# Shaping a minibinder's interface with NADH-quinone oxidoreductase

The target is NADH-quinone oxidoreductase from Gammaproteobacteria.

Target sequence: MVNNMTDLTAQEPAWQTRDHLDDPVIGELRNRFGPDAFTVQATRTGVPVVWIKREQLLEVGDFLKKLPKPYVMLFDLHGMDERLRTHREGLPAADFSVFYHLISIDRNRDIMLKVALAENDLHVPTFTKLFPNANWYERETWDLFGITFDGHPNLRRIMMPQTWKGHPLRKDLSGARYRILAV

Starting minibinder: MNRLAENAVEMAEDIIEELKKNPENFSLRLYARKMIGMLRFLRQKFPGSGYDPAIDELIKILKSF

Backbone model:
């Protein structure tokens, strides 16, 4: 890839970020899971981005669905290549991640959950039991990134042959995308 | 103030800025398509939010990539 980022990160101007600590959902998450259970990413947008351990994903998702004014809409689910991300200070180590964009109409707010994954350990539990429309997003993410979703109805049957034969990875889609995530 | 609309506008502006730098990036183009979907949803769900002209313009720009 040609490095179109000749505006290197060391030369970028200071930019405003938000820590999201005033979003009520952050306090609710901290009260339920403890302040050390996750990392809140500072971003340029008003959307909180919360890094969650793979093992807590389903419990956090269930919690958000059961809040007063709940997060009941899964708008997007997607993989990300974290390997070229340049603003990773304070974030969990990750080669890849899966993000989950959840919306609460009643709160008029959204939240992104992210799960960090190592390149040699690309799996998360399926989100389909909480949000059935995750089915299509998970298949897309598997196809593009080789991230498997444990317990997915179709992946479970395919995963055994694919794992045994090796899983074909898509071309690296990284590069400019990591700068969007830095904000 | 409509927080969802404001957030979506901010995200779309970030995506557009990055697409101007690297318009052939597959991941960015995929995000642009997903962001168009979000902007359309919010336009219909919250008409008159104060973001309608910005949403319409951002959709037009995102579609141009």
């Amino acid at each position: 890839m040609v490095n179109n980022m000749t505006d290197l990160t060391a030369q970028e101007p200071a930019w405003q970020t938000r820590d999201h600590l005033d979003d009520p959902v952050i306090g609710e998450l901290r009260n339920r899971f403890g302040p050390d259970a996750f990392t809140v990413q500072a971003t340029r947008t008003g959307v909180p981005v919360v890094w969650i351990k793979r093992e807590q994903l389903l419990e956090v998702g269930d919690f958000l669905k059961k809040l007063p004014k709940p997060y009941v809409m899964l708008f997007d689910l997607h993989g990300m290549d974290e390997r070229l991300r340049t603003h990773r200070e304070g974030l969990p180590a990750a080669d890849f991640s899966v993000f989950y964009h959840l919306i609460s109409i009643d709160r008029n707010r959204d939240i992104m959950l992210k799960v960090a994954l190592a390149e040699n350990d690309l799996h998360v539990p399926t989100f389909t039991k909480l949000f059935p429309n995750a089915n299509w997003y998970e298949r897309e993410t598997w196809d593009l990134f080789g991230i498997t979703f444990d317990g997915h109805p179709n992946l479970r049957r395919i995963m055994m042959p694919q794992t045994w034969k090796g899983h074909p990875l898509r071309k690296d889609l990284s590069g400019a995308r990591y700068r969007i995530l830095a904000v | 103030m409509n927080r969802l609309a404001e957030n979506a506008v901010e995200m779309a502006e970030d995506i557009i800025e990055e697409l101007k730098k690297n318009p052939e990036n597959f991941s960015l183009r995929l995000y642009a398509r997903k962001m168009i979907g979000m902007l359309r949803f919010l336009r219909q769900k919250f008409p008159g939010s104060g973001y309608d002209p910005a949403i319409d313009e951002l959709i037009k720009i995102l579609k141009s990539f």

Every structure here, and every gain, loss or lack of change, is a computed estimate rather than a measurement.

## The binder's connecting loop and second helix

Round 1 combines N22H, N25D and L30Y, and the modelled interaction gets stronger. On the binder's second helix, Leu30 only grazes the target, whereas the larger Tyr30 rests against target His78, Leu144 and Leu169. In the loop, His22 settles against target Ala176, while Asp25 gives up Asn25's hydrogen bond to the backbone of target Ser174. Fuller packing plausibly explains the gain, though no mutation can be credited alone. All three are carried forward.

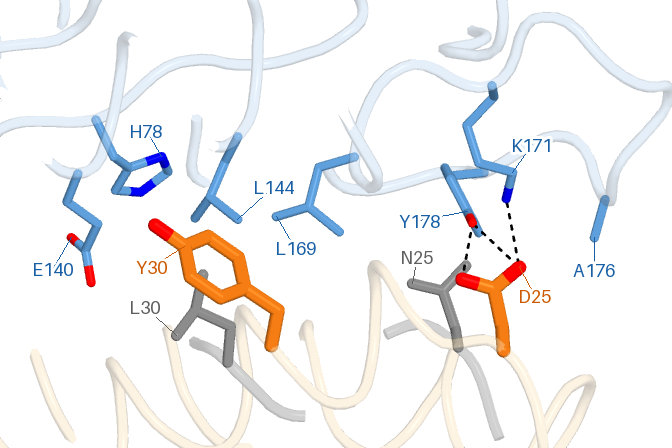
N25D and L30Y near target His78, Leu144, Leu169 and Tyr178, with old side chains gray, new ones orange and target residues blue. Dashes in these pictures mark polar contacts in a single prediction; the text goes by what most predictions agree on, which may be fewer bonds.

In round 2, R3A, F26N and L28Y are predicted to weaken binding. Ala3 escapes the like charges of target Arg18 and Arg109, but loses Arg3's packing and its hydrogen bond to target Asn108. Small, polar Asn26 scarcely reaches target Leu169, which Phe26 covers, while Tyr28 meets target Tyr178 just as Leu28 does. Shortening two side chains probably costs useful contact, and the round 1 design stays.

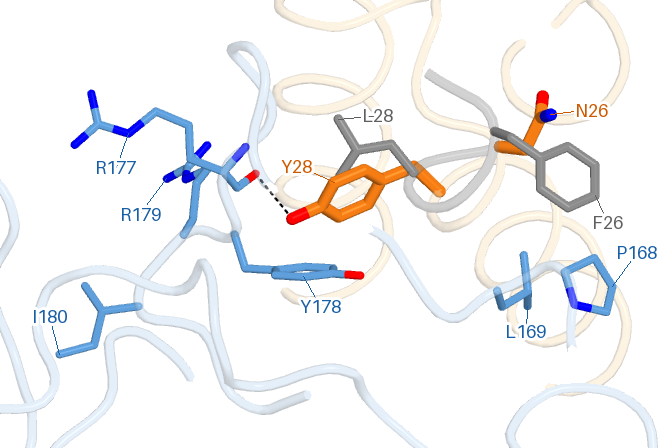
L28Y and F26N near target Leu169, Arg177, Tyr178 and Ile180.

Round 3 makes the single mutation F41L, with a large predicted loss. The binder's Phe41 spans target Met73 and Phe75, but leucine reaches only Met73. Farther away, binder Glu17 loses its salt bridge to target Arg44, and contacts gained elsewhere do not compensate. Both side chains are hydrophobic, so this site appears to need the reach or flat face of a ring. Phe41 is kept.

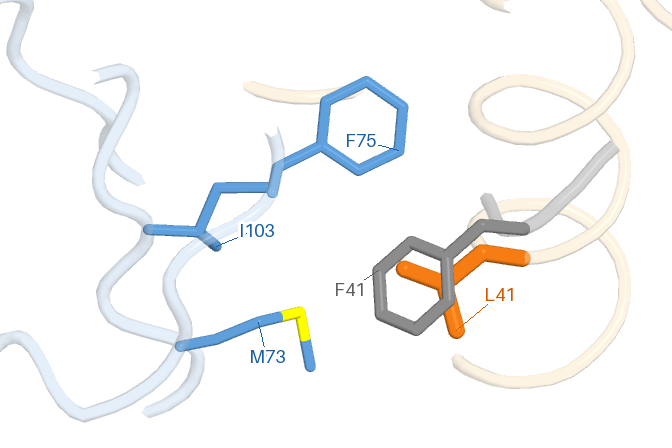
F41L beside target Met73, Phe75 and Ile103.

## The binder's methionines and the target's strands

Round 4 brings M11E, Y30F and M38K, and the variant is expected to be a much weaker binder. Glu11, on the first helix, leaves Met11's partners, target Met112 and Ala182, for Leu181. Lys38 forms a salt bridge with target Asp110 and stays against Phe75, but abandons His101 and Ile103. Phe30 trades Tyr30's contacts for target Leu173 as the binder moves to a different position. Putting charges on largely nonpolar surfaces probably costs more than the salt bridge repays. None of the mutations is retained.

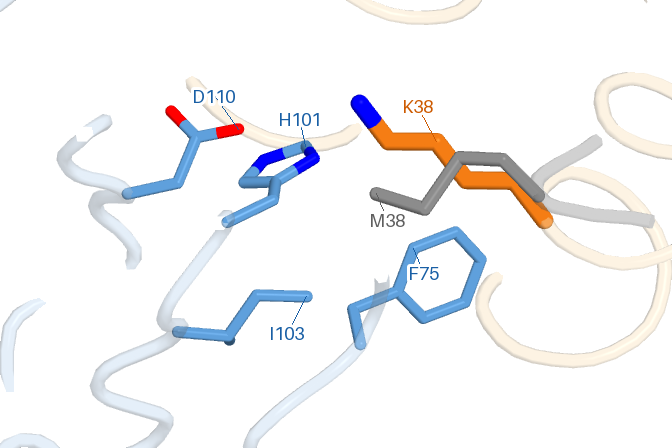
M38K among target Phe75, His101, Ile103 and Asp110.

With M11D and Y30F in round 5, the modelled interaction gets much weaker. The binder can no longer be placed reliably, so there are no new contacts to read. Aspartate would bring a short, charged side chain to where Met11 meets target Met112 and Ala182. That makes it a reasonable suspect, but both acidic substitutions at position 11 come with Y30F, so their effects cannot be separated. The round 1 design remains the best design so far.

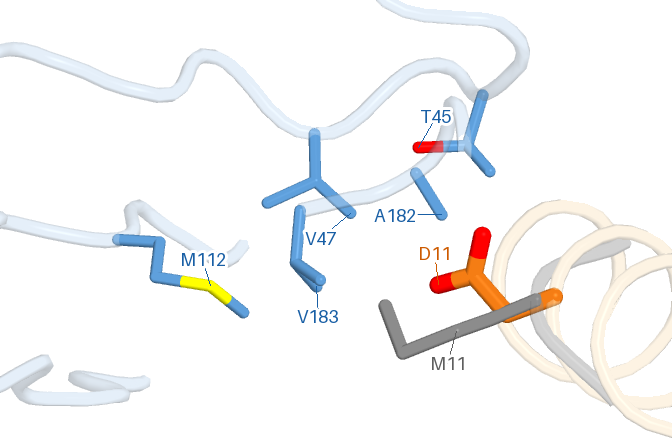
M11D, laid onto the earlier design's pose, near target Thr45, Val47, Met112 and Ala182.

Round 6 tests M38L alone, which is predicted to be advantageous. Leu38 keeps methionine's contacts with target Phe75 and His101 and drops the one with Ile103, while binder Arg3 loses its packing against target Asn108. The contacts therefore do not explain the gain. Leucine suits helices and is less flexible than methionine, so it may fill this site at a lower cost in ordering. Leu38 joins the best design so far.

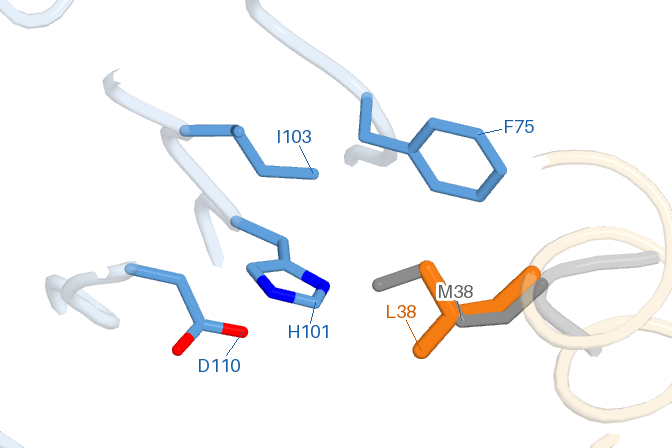
M38L beside target Phe75, His101, Ile103 and Asp110.

## Rings and polar contacts along both helices

Round 7 introduces E18V, Y31F and F41H, a combination predicted to be severely damaging. Val18 meets target Tyr178 and Ile180 but lacks Glu18's hydrogen bond to the backbone of target Arg179. Phe31 loses Tyr31's bond to the backbone of target Gly79 and exchanges His78 for Val183, keeping Met80. His41 touches target Phe75 but not Met73, so, like leucine, it covers only part of Phe41's site. Each change could contribute, and all are discarded.

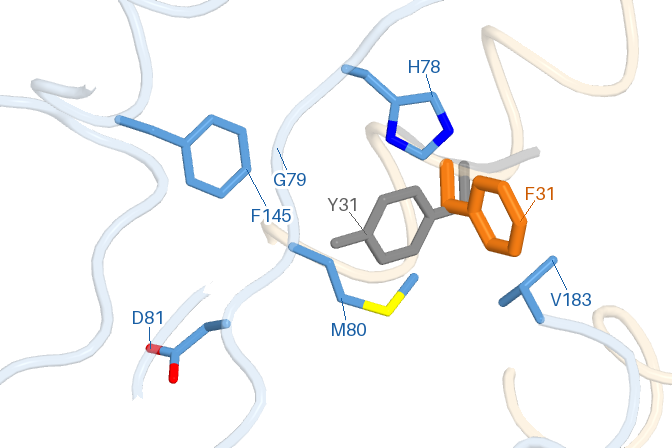
Y31F near target His78, Gly79, Met80 and Val183.

D14Q, L38F and K45H, in round 8, give a predicted loss. The binder's Asp14 forms a salt bridge with target Arg44 and hydrogen bonds to the backbone of Leu181 and Ala182. Longer, neutral Gln14 merely leans on Arg44. His45 also loses Lys45's contact with target Ile105. Phe38 adds target Ile103 to its partners, but the dismantled network around Asp14 probably matters more. The round 6 design stands.

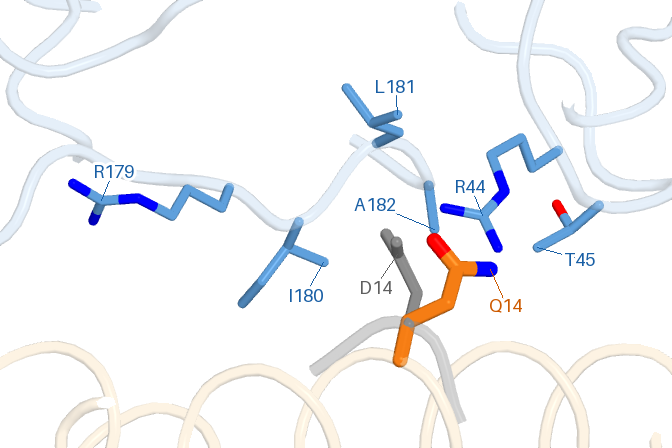
D14Q beside target Arg44, Ile180, Leu181 and Ala182.

Round 9 tries E6A, N7Q and G37I, which are predicted to weaken binding greatly. No dependable bound arrangement emerges. The binder's Glu6 has no lasting target partner, but Asn7 fits against target Gly46 and Val47, hydrogen bonding to the Gly46 backbone and to Asp110. Glutamine's extra carbon may misplace the amide, and isoleucine may crowd target Phe75, which Gly37 just brushes. The mutations are set aside.

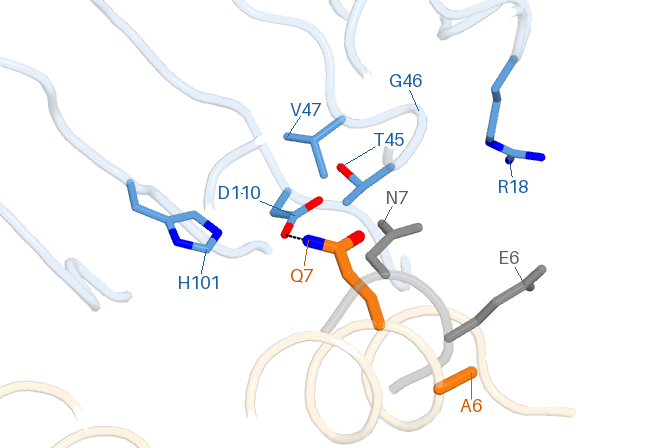
N7Q and E6A near target Arg18, Gly46, Val47 and Asp110.

In round 10, D14S, K34R and L38T make the modelled interaction far weaker. Arg34 preserves Lys34's salt bridges to target Asp76 and Glu140, making it the least obvious cause. Ser14 hardly reaches the residues that Asp14 holds, and the smaller, more polar Thr38 keeps target Phe75 but loses His101. Serine and glutamine both forfeit the salt bridge and backbone bonds at position 14, suggesting that the carboxylate matters. Nothing is carried forward.

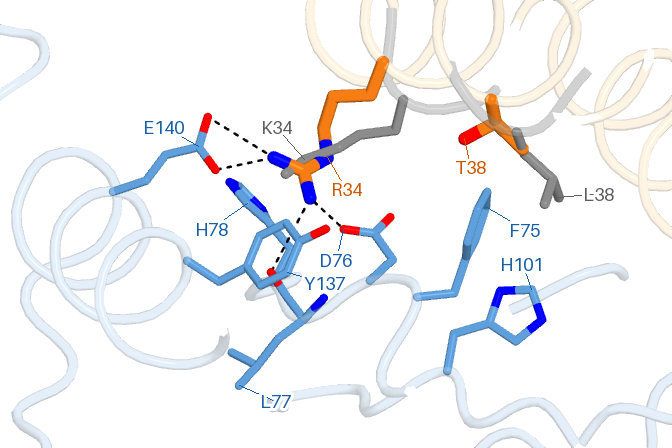
K34R and L38T near target Phe75, Asp76, His101 and Glu140.

Round 11 takes Y31F by itself, and the result is expected to be a far weaker binder, with no trustworthy placement on the target. The binder's Tyr31 lies against target His78 and Met80 and hydrogen bonds to the backbone of Gly79. Because only the hydroxyl is removed, that bond is the likely anchor for the ring in this design. Its loss may also account for much of round 7's decline. Tyr31 stays.

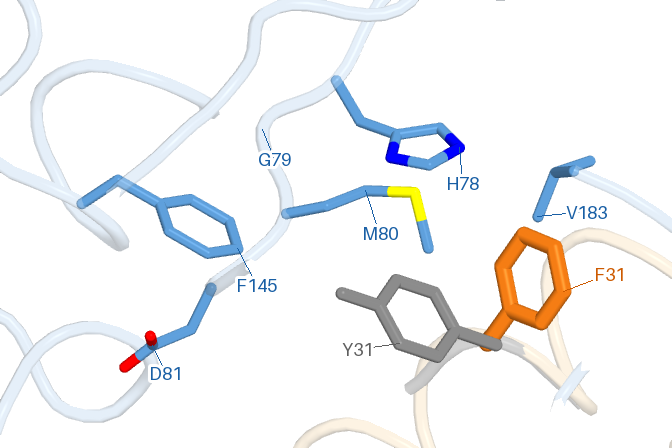
Y31F, laid onto the earlier design's pose, near target His78, Gly79 and Met80.

## The first helix and its neighbors

Round 12 applies R3H, E6F and E17R, for a large predicted loss. His3 retains Arg3's backbone hydrogen bond to target Asn108 and its packing with Arg109, and position 6 still finds no stable partner. Arg17, however, replaces Glu17's salt bridge to target Arg44 with a like charge. The binder repositions, and its Asn7, Glu10 and Met11 all lose contacts. The charge reversal is the likeliest cause, and the round 6 design is kept.

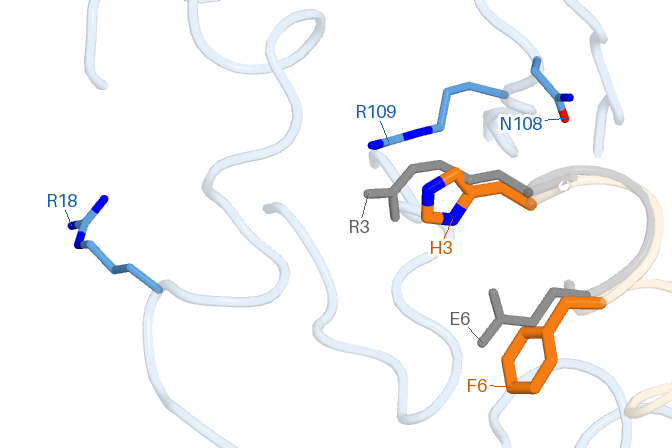
R3H and E6F near target Arg18, Asn108 and Arg109.

The lone mutation in round 13, L38H, is predicted to be strongly damaging. His38 meets the same target residues as leucine, Phe75 and His101, yet binder Asn7 and Asp14 lose hydrogen bonds to the target backbone. A rigid, polar ring may sit poorly here and disturb the seating of the first helix. Together with the lysine and threonine variants, this suggests a preference for a nonpolar side chain. Leu38 remains.

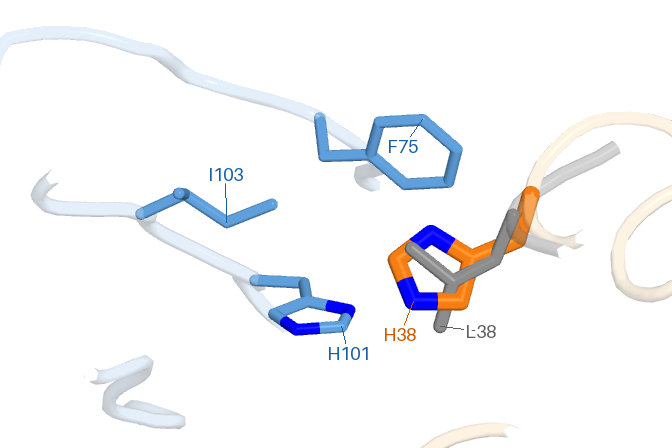
L38H beside target Phe75, His101 and Ile103.

Round 14 pairs N7F with E17I, and the modelled interaction weakens sharply, leaving the binder's position uncertain. Phenylalanine is bulky and cannot make Asn7's hydrogen bonds to target Gly46 and Asp110. Isoleucine cannot reproduce Glu17's salt bridge to target Arg44. Hydrophobic groups seem poor substitutes along this polar stretch, although either could dominate the result. Neither is adopted.

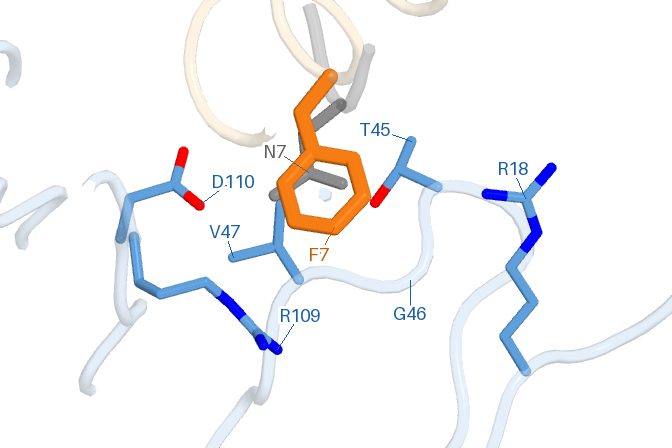
N7F near target Thr45, Gly46, Val47 and Asp110.

R3L, E10D and D25Y, in round 15, are predicted to weaken binding substantially, again without a credible docked structure. The binder's Glu10 bridges to target Arg18, lies along Thr45 and hydrogen bonds to the Gly46 backbone. Aspartate keeps the charge but may be too short to do all this. Leu3 changes the side chain facing target Arg109, and Tyr25 adds bulk where Asp25 skims target Tyr178. The best design so far is unchanged.

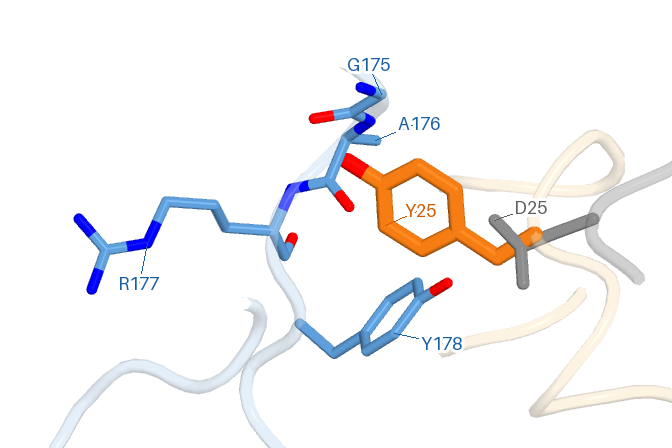
D25Y, laid onto the earlier design's pose, near target Gly175, Ala176, Arg177 and Tyr178.

Round 16 combines I15W and Y30R, giving a predicted gain. The binder's Trp15 keeps isoleucine's contact with target Ile180 and extends to Val183. Arg30 gives up target Leu144 and Leu169 but stays against His78 and forms salt bridges with Asp76 and Glu140. Binder Met11 gains contact with target Val47 and His101, while binder Asn2 and Arg3 lose hydrogen bonds to target Asn108. Wider hydrophobic cover and better charge pairing could both help, and both mutations are carried forward.

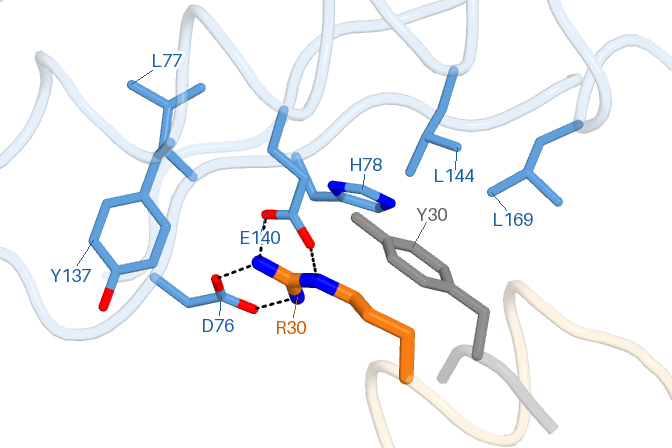
Y30R among target Asp76, His78, Glu140, Leu144 and Leu169.

In round 17, N7Q, E10A and F41L are predicted to be highly damaging, and the complex cannot be modelled with confidence. Gln7 lengthens a closely fitted amide, and Ala10 cannot form Glu10's bonds to target Arg18 and Gly46. Leu41 removes the ring that now lies against target Met73 and Ile105. F41L alone gives a large predicted loss in round 3, so this result says little about the other two. The round 16 design is retained.

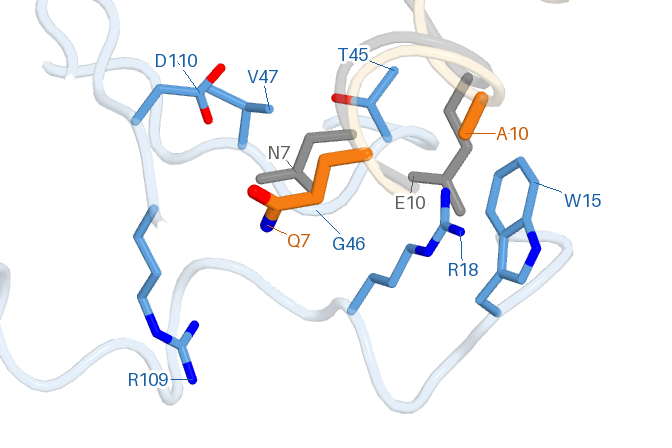
N7Q and E10A near target Arg18, Thr45, Gly46 and Asp110.

## What the target asks of a binder

The best design overall comes from round 16. It carries I15W, N22H, N25D, L30R and M38L, has a confidently modelled interface, and is expected to be a much stronger binder than the starting design.

Final sequence: MNRLAENAVEMAEDWIEELKKHPEDFSLRRYARKMIGLLRFLRQKFPGSGYDPAIDELIKILKSF

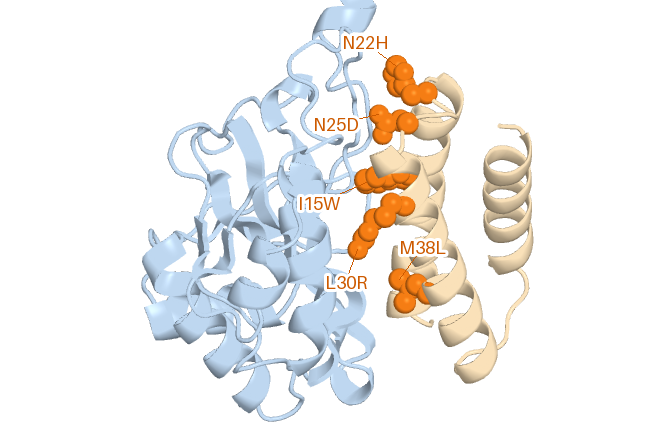
The whole final complex, with the target pale blue, the binder pale orange and side chains that differ from the start as orange spheres.

On the binder's first helix, the predictions favor precisely sized polar groups: Asn7 for target Gly46 and Asp110, Glu10 for Arg18, and Asp14 and Glu17 for Arg44. Asp14 and Glu18 also bind the target's backbone. Nonpolar binder residues sit among them, with Leu4 against target Ile103 and Ile105, Met11 against Val47 and His101, and Trp15 against Ile180 and Val183. In the loop, binder His22 and Asp25 meet target Tyr178. These preferences are inferred from contacts and grouped mutations.

On the second helix, they favor Arg30 facing target Asp76 and Glu140, with binder Lys34 alongside and Phe26 against target Leu144 and Leu169. Single mutations give the firmest evidence, supporting leucine at binder position 38 against target Phe75, phenylalanine at 41 against Met73, and tyrosine at 31. The final model places Tyr31 against target Phe99, so its hydroxyl may no longer play the same role.

The predictions argue against resizing or neutralizing the first helix's polar anchors, placing positive charge opposite target Arg44, putting charged or polar groups at binder positions 11 and 38, and trimming the aromatic side chains at 31 and 41.